Researcher: We start with an antibody Fv against RsfS, the bacterial ribosomal silencing factor.

Target: MSIATSPVMPTTTPKLPSSLERAIACARTASQNKATDILVLDLTKITVIFDYFVISTGTSRRQIHAIAEDTDATMRSLGDHRDSIEGYEASKWILQDYGDVLVHVFDPETRDYYKLEELWADAPRIDWQNA

Starting design: VH: QVQLVQSGAEVKKPGASVKVSCKASGYDFLFYNINWVRQAPRQGLEWMGMIDPFLDTTRYAQKFKDRVTMTRDTSTSTVYMELSSLRSEDTAVYYCARSLGEVPPNYAFAYWGQGTLVTVSS VL: DIVMTQTPLSLSVTPGQPASISCRSSESRRRPKRNRLLYWYLHKPGQPPQLLIYLVSNLYSGVPDRFSGSGSGTDFTLKISRVEAEDVGVYYCMQIRNYLATFGGGTKVEIK

Backbone model:
């Protein structure tokens, strides 16, 4: 009994880091900007559409903008780019969509109101600090 | 029970504006996006845009972006779609529709209003 | 920016026979997993559209299992294994990309 194999990819072509690696980089970027309540949710066993949520909280508009901007810089440095951004101006809930990684930056009130991680309570949490 | 109840039929002259309302009930209004879809006679379904009622942000189809405005009133759980500079080809049934959820992939339009006929004639 | 192409434009089916409707998306290269934000609706006269299938192949609650969806890449198919009188109407595919929705042109299904 045999299993079909994927086509061989060129080994000399630079590859985008995995979605897990990119999600962890986003969490570390948020931490470097002093974000709180940082979570990486693993959705890979729940849906085929996207892989990870990175969720964090900032306490001021300036800090929330810095988290979002540095996240985008981190992702660009890894060879990724953002499909869209929502909520940047109001900075209550910024959603940066990188296709397979979705980055959510909340202010404290909005974080507590929606409790996004409870909507996805079945998603395992990645230990991004010790990865 | 999720319900979306739209305002009644309207008759307008070319060049006027129309504002259609969609009152939501049976769920937390701020948690779900509202989309607007129309169907002109003998035409297909056409997505016009959406509003995120929490963030108060909108996205519009390119065809409508210069003429459509979507707003909401959180105190009455109501969204509005205003279409300006009406033309005869804007005669259509206009629907509001709620997504299954707020976050991808829950964008399916599972709950629909009853539709509002807007007739544009001289 | 997406163009969704449905074929055929209309379909006349003998009751109890299968029907197949195709939908093709113009978007294929960036984030190919997001092509699977693909939905099917049935629009009967005098009623709002109704959701049949979400995320390519998942039946929405209450939809008979004679409906099925499939596809990959940019090509998607809705099948009805045995067409019944209540299946008459216009079928639409829809894809969401960058929070913008685009409907296909529709396929009218009639009973012979």
């Amino acid at each position: 009994m045999s299993i079909a194999t994927s086509p061989v990819m060129p080994t000399t072509t630079p590859k985008l880091p995995s979605s897990l690696e990119r999600a962890i980089a986003c969490a570390r970027t948020a931490s470097q900007n002093k974000a709180t309540d940082i979570l990486v949710l693993d959705l890979t066993k729940i849906t085929v559409i996207f892989d990870y949520f990175v969720i964090s909280t900032g306490t001021s508009r300036r800090q929330i903008h810095a988290i979002a901007e540095d996240t985008d810089a981190t992702m660009r440095s890894l060879g990724d780019h953002r499909d869209s951004i929502e909520g940047y101006e109001a900075s209550k809930w910024i959603l940066q969509d990188y296709g397979d990684v979705l980055v959510h930056v909340f202010d404290p009130e909005t974080r507590d109101y929606y409790k996004l991680e409870e909507l996805w309570a079945d998603a395992p949490r990645i230990d991004w600090q010790n990865a | 029970q999720v319900q979306l109840v739209q305002s009644g039929a309207e008759v307008k002259k070319p060049g006027a504006s129309v504002k259609v309302s969609c009152k939501a009930s049976g769920y937390d209004f701020l948690f779900y996006n509202i989309n607007w879809v129309r169907q002109a006679p003998r035409q297909g379904l056409e997505w016009m845009g959406m509003i995120d009622p929490f963030l108060d942000t909108t996205r519009y189809a390119q065809k409508f972006k210069d003429r459509v405005t979507m707003t909401r009133d959180t105190s009455t759980s109501t969204v509005y779609m205003e279409l300006s500079s009406l033309r005869s080809e804007d005669t259509a049934v206009y629907y509001c529709a709620r997504s299954l959820g707020e976050v991808p992939p829950n964008y399916a339009f599972a709950y629909w209003g009853q539709g509002t006929l807007v007739t544009v004639s001289s | 920016d997406i163009v969704m192409t449905q074929t055929p434009l209309s379909l006349s089916v003998t009751p109890g026979q299968p029907a197949s409707i195709s939908c093709r998306s113009s978007e294929s290269r960036r984030r190919p997993k997001r092509n699977r934000l693909l939905y099917w609706y049935l629009h009967k006269p005098g009623q709002p559209p109704q959701l049949l299938i979400y995320l390519v192949s998942n039946l929405y609650s209450g939809v008979p299992d004679r409906f099925s969806g499939s596809g990959s890449g940019t090509d998607f198919t809705l099948k009805i294994s045995r067409v019944e009188a209540e299946d008459v109407g216009v079928y639409y595919c829809m894809q969401i990309r960058n929070y913008l929705a685009t409907f296909g042109g529709g396929t009218k299904v009639e009973i012979k």

How does it sit?

Modeller: The structures and binding effects are computed, not measured, and may be mistaken. Binder residues carry HC (heavy chain) or LC (light chain), numbered sequentially along each chain; unprefixed residues are the target's.

HC L30, HC F31 and HC F54 lie against a helix bearing Y113 and Y114. In CDR-H3, HC V103 meets W93, while HC P104 and HC P105 cover the I49 and F50 patch. CDR-L1 supplies salt bridges: LC R30 to D83, LC R31 to D80 and D83, LC K33 to D51, and LC R34 to D97.

Researcher: Each round is compared with the best design so far, the reference. Does HC E102->T cost any binding?

Modeller: No, it gains predicted binding and becomes the reference. Glutamate has no stable contact; threonine grazes L119, and HC P105 now reaches W120. Removing a charge beside hydrophobic residues may help.

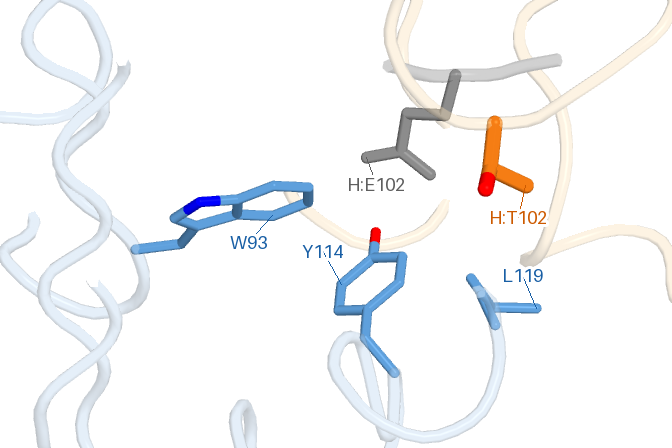
HC E102->T near W93, Y114 and L119, with the old side chain gray, the new one orange and target residues blue. Each close-up shows one of several predicted models, with close polar atoms joined by dashes; the text follows the consensus of the predictions, so the two can differ.

Researcher: Evaluate HC T57->R with HC T102->L: better, worse or equivalent?

Modeller: A worse predicted binder. Arginine, like threonine, only skims the E86 area. Leucine settles against W93, Y114 and L119, but HC V103 loses W93, HC P104 loses F50 and HC P105 loses W120. The bulk may displace CDR-H3, though neither mutation is isolated.

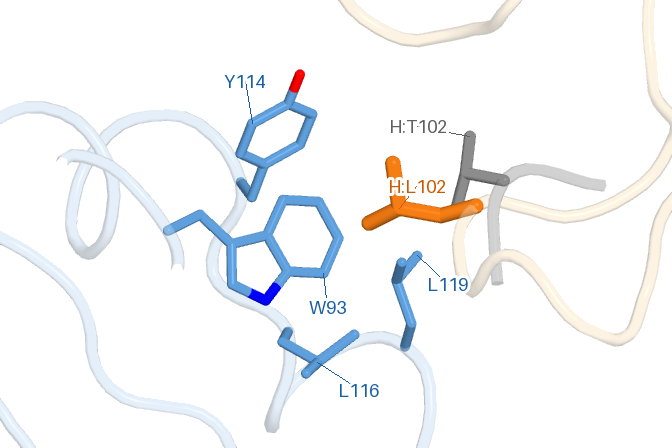
HC T102->L among W93, Y114, L116 and L119.

Researcher: Does binding rise after LC R31->N with LC K33->W?

Modeller: No, it is predicted to fall sharply. The original pair bridges to D80, D83 and D51. The variant cannot be placed reliably, so lost charge pairing is only a likely explanation.

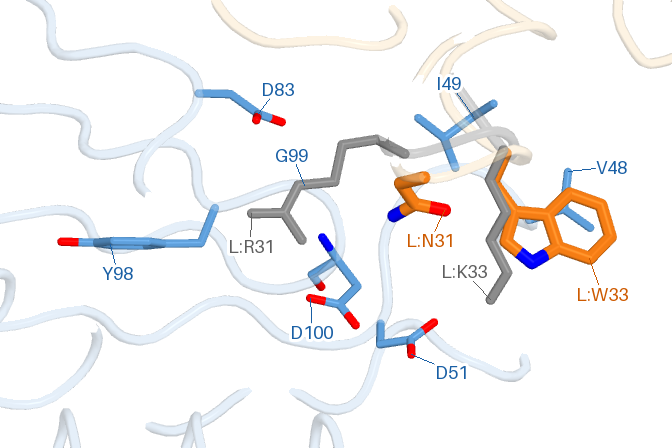
LC R31->N and LC K33->W near D51, D83 and Y98.

Researcher: In what direction, if any, would HC L30->F with LC R31->F move binding?

Modeller: Downward, by prediction. HC F30 engages Y113 and Y114 more fully than leucine. LC F31 still lies against D83, Y98 and G99, but lacks arginine's salt bridges and its hydrogen bonds to the H81 and Y98 backbones. Those losses plausibly outweigh the added packing.

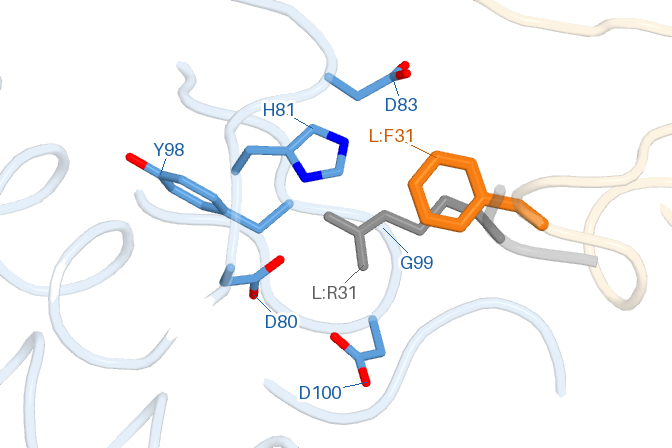
LC R31->F beside D80, H81, D83 and Y98.

Researcher: Does LC R34->K favour or disfavour binding?

Modeller: Neither, as modelled, so the reference stays. Lysine preserves the D97 salt bridge, adds one to D83 and rests on G99. Either positive side chain seems to suit this acidic spot.

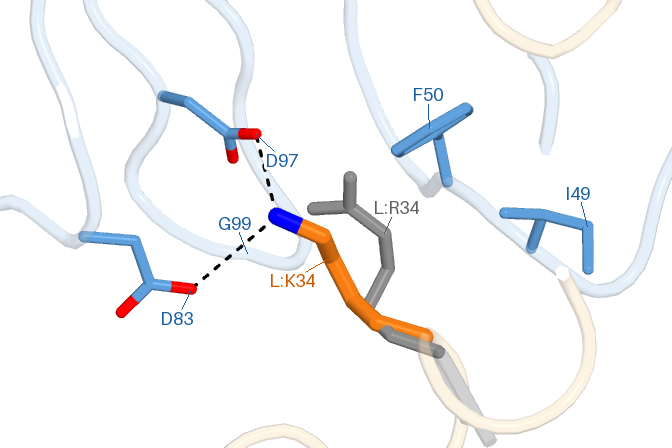
LC R34->K with D83, D97 and G99.

Researcher: Does LC R31->E cost us anything?

Modeller: Yes, much predicted binding is lost. No dependable structure emerges, but glutamate puts negative charge where arginine pairs with D80 and D83, which could repel them.

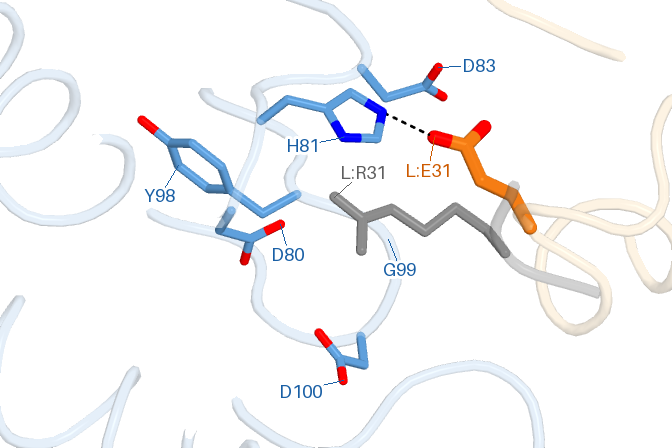
LC R31->E near D80, D83 and Y98.

Researcher: Is LC R31->N alone better, worse or equivalent?

Modeller: A far worse predicted binder, even with LC K33 intact. Its placement is uncertain, but avoiding repulsion is apparently not enough: short, neutral asparagine cannot replace arginine's salt bridges.

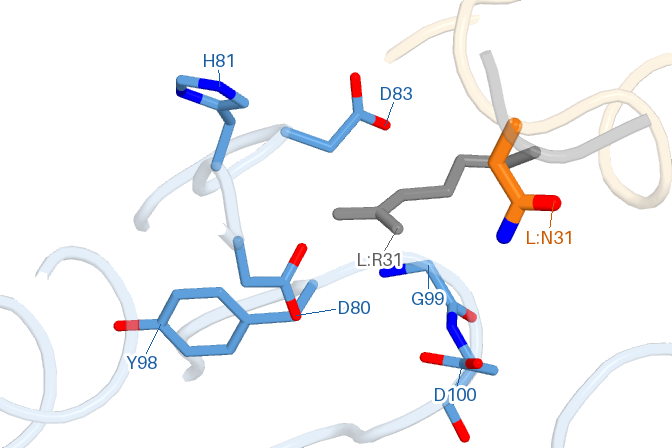
LC R31->N near D80, D83 and Y98.

Researcher: Determine whether binding rises after LC R34->V.

Modeller: No, computed binding falls steeply. The new contacts are unresolved, but valine cannot make the D97 salt bridge that arginine and lysine share.

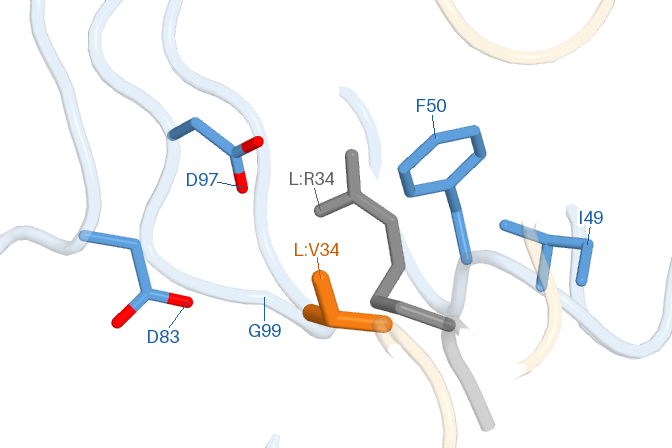
LC R34->V beside D83, D97 and G99.

Researcher: Which way, if any, would HC V103->I with LC R29->S move binding?

Modeller: Upward in the prediction, and both join the reference. Isoleucine keeps valine's W93 contact and extends to L116. Neither LC R29 nor LC S29 holds a target contact. Fuller hydrophobic packing is a plausible cause, but this round cannot apportion credit.

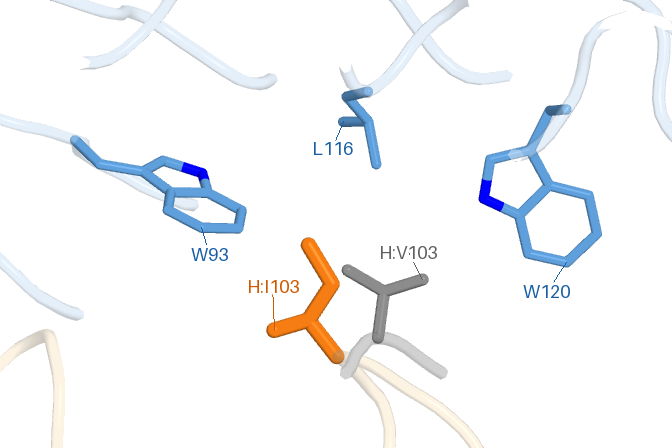
HC V103->I with W93, L116 and W120.

Researcher: Comment on whether LC L37->F favours or disfavours binding.

Modeller: It disfavours modelled binding. Phenylalanine retains leucine's contact with I49 and adds F50, but HC P105 loses I49. The ring may compete with CDR-H3 for space.

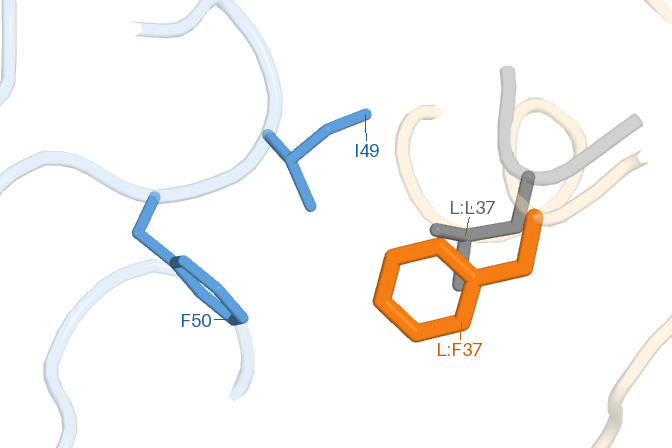
LC L37->F beside I49 and F50.

Researcher: Does HC P105->G cost any binding?

Modeller: No, the predicted gain is large, giving a new reference. Proline presses on I49 and F50, whereas glycine only brushes them. Meanwhile HC P104 gains F53, HC F54 gains Y113, and the HC I103 backbone hydrogen-bonds to Y114, although HC D28 and HC L30 lose hydrogen bonds. Glycine's flexibility may let its neighbours seat better.

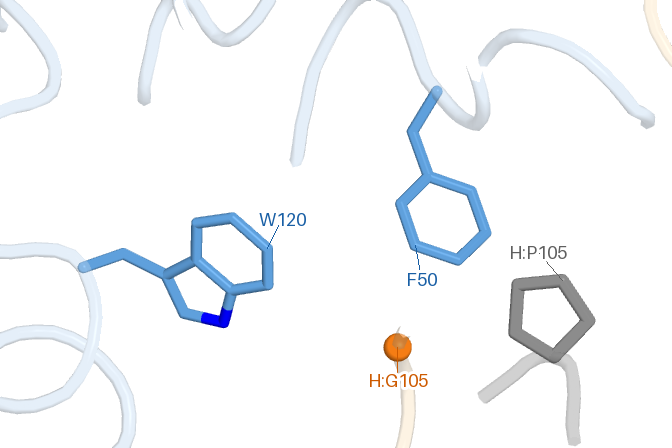
HC P105->G near F50 and W120, with the old binder laid onto the new pose.

Researcher: Evaluate HC F54->W with LC R34->N.

Modeller: A much worse predicted binder, with no trustworthy placement. Phenylalanine fits among W93, T110, Y113 and Y114, where tryptophan might crowd. Asparagine removes the charge facing D97, as valine does. Either mutation or both could be responsible.

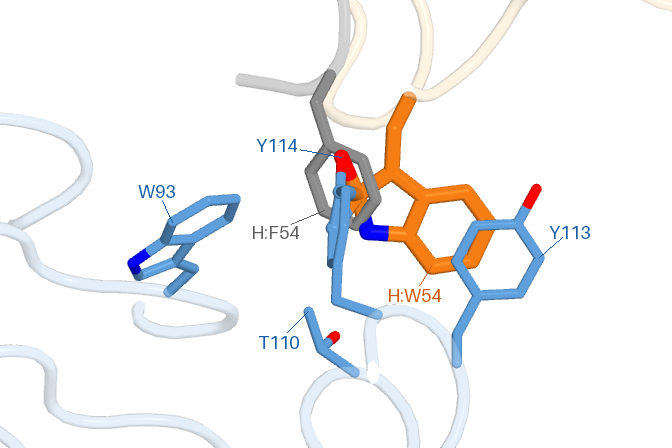
HC F54->W among W93, T110, Y113 and Y114.

Researcher: Does binding rise after HC D52->N?

Modeller: Yes, predicted binding rises, and the mutation is carried forward. Neither side chain touches the target consistently, so contacts do not explain it. Shedding negative charge against an acidic surface is one possibility.

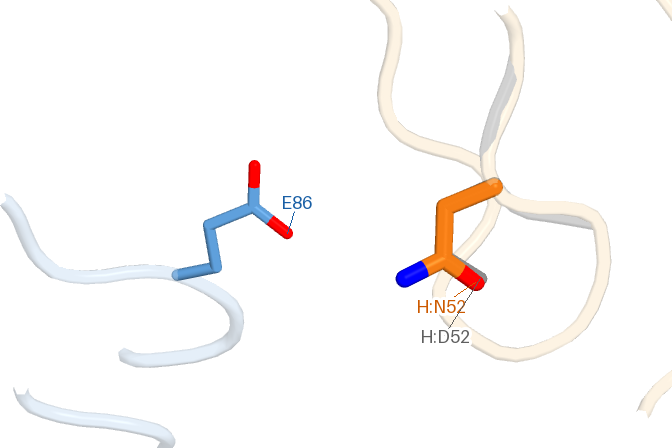
HC D52->N shown with E86.

Researcher: In what direction would LC Y99->H move binding?

Modeller: It is expected to stay put, and the reference keeps tyrosine. Both rings hydrogen-bond to D97. Histidine also bonds to S84, but HC R59 loses its E86 salt bridge, perhaps an even trade.

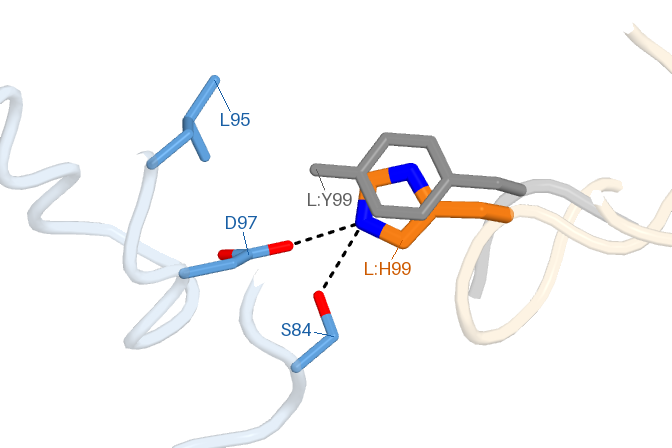
LC Y99->H near S84, L95 and D97.

Researcher: Does LC R34->L with LC Y99->S favour or disfavour binding?

Modeller: It strongly disfavours computed binding. Leucine still meets G99 but loses the hydrogen bond there and the D97 salt bridge. Serine merely grazes S84, giving up tyrosine's bond to D97. Stripping that aspartate of both partners probably matters, though the effects cannot be separated.

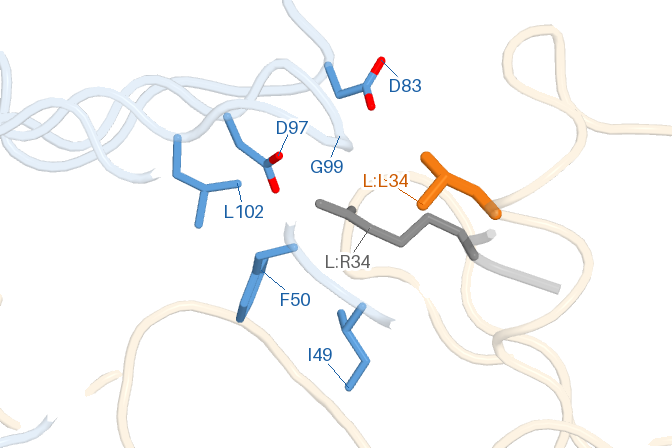
LC R34->L beside D83, D97 and G99.

Researcher: Is there a cost to HC D28->N?

Modeller: No cost; predicted binding holds, and the reference is unchanged. Aspartate has no lasting contact by now. Asparagine just reaches Y113 while HC L30 slips off it, suggesting a peripheral position.

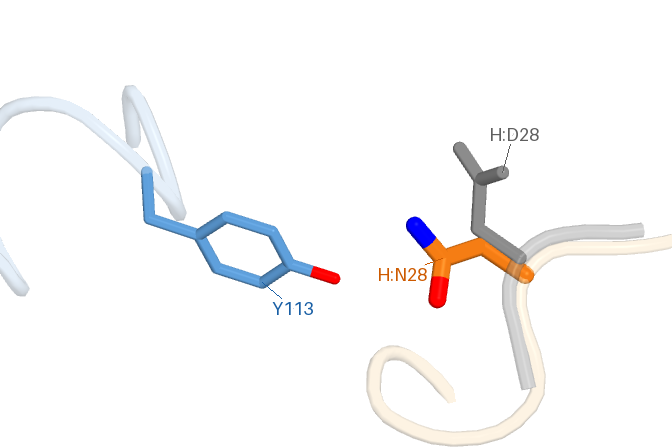
HC D28->N beside Y113.

Researcher: Evaluate HC P104->S: better, worse or equivalent?

Modeller: A far worse binder, as modelled. Proline nestles among F53, W93, L95, L102 and H104; serine keeps only F53. The backbone hydrogen bonds from HC F31 and HC I103 to Y114 also vanish. Proline probably both fills this largely hydrophobic site and shapes the loop.

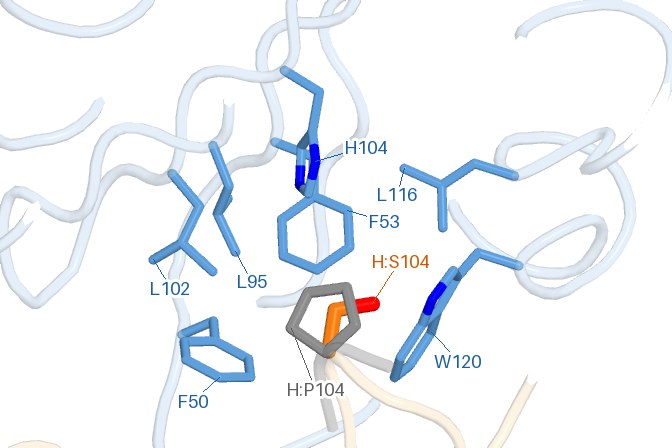
HC P104->S among F53, L95, L102 and H104.

Researcher: Which design is best overall?

Modeller: The one carrying HC D52->N, HC E102->T, HC V103->I, HC P105->G and LC R29->S. It is predicted to bind far better than the start, with a confidently modelled interface.

Final design: VH: QVQLVQSGAEVKKPGASVKVSCKASGYDFLFYNINWVRQAPRQGLEWMGMINPFLDTTRYAQKFKDRVTMTRDTSTSTVYMELSSLRSEDTAVYYCARSLGTIPGNYAFAYWGQGTLVTVSS VL: DIVMTQTPLSLSVTPGQPASISCRSSESSRRPKRNRLLYWYLHKPGQPPQLLIYLVSNLYSGVPDRFSGSGSGTDFTLKISRVEAEDVGVYYCMQIRNYLATFGGGTKVEIK

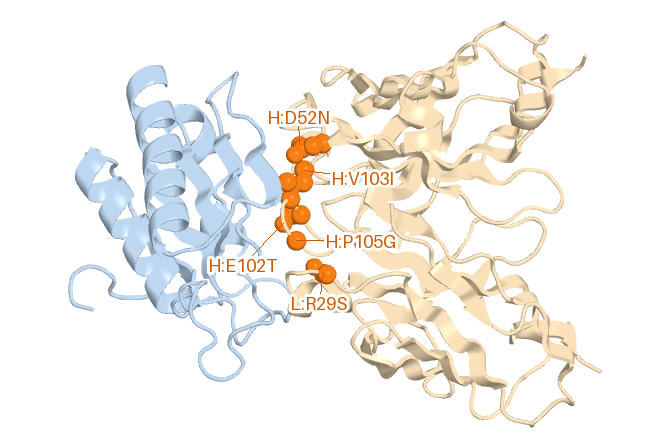
The final complex, with the target pale blue, the binder pale orange and side chains that differ from the start as orange spheres.

Researcher: What does this target want from a binder?

Modeller: The predictions favour positive charge against its aspartates: LC R31 facing D80 and D83, and LC R34 or lysine facing D97, supported by a hydrogen bond from LC Y99 or histidine.

They also favour fitted nonpolar packing, with HC P104 against F53 and its neighbours, HC I103 on W93, and the aromatic HC F31 and HC F54 along Y113 and Y114. Around these, they prefer flexible HC G105, small uncharged HC T102 and neutral HC N52.

They argue against neutralising either LC R31 or LC R34, reversing the charge of LC R31, putting serine in place of HC P104, or adding bulk at LC L37 and possibly HC T102, where new contacts come with losses nearby.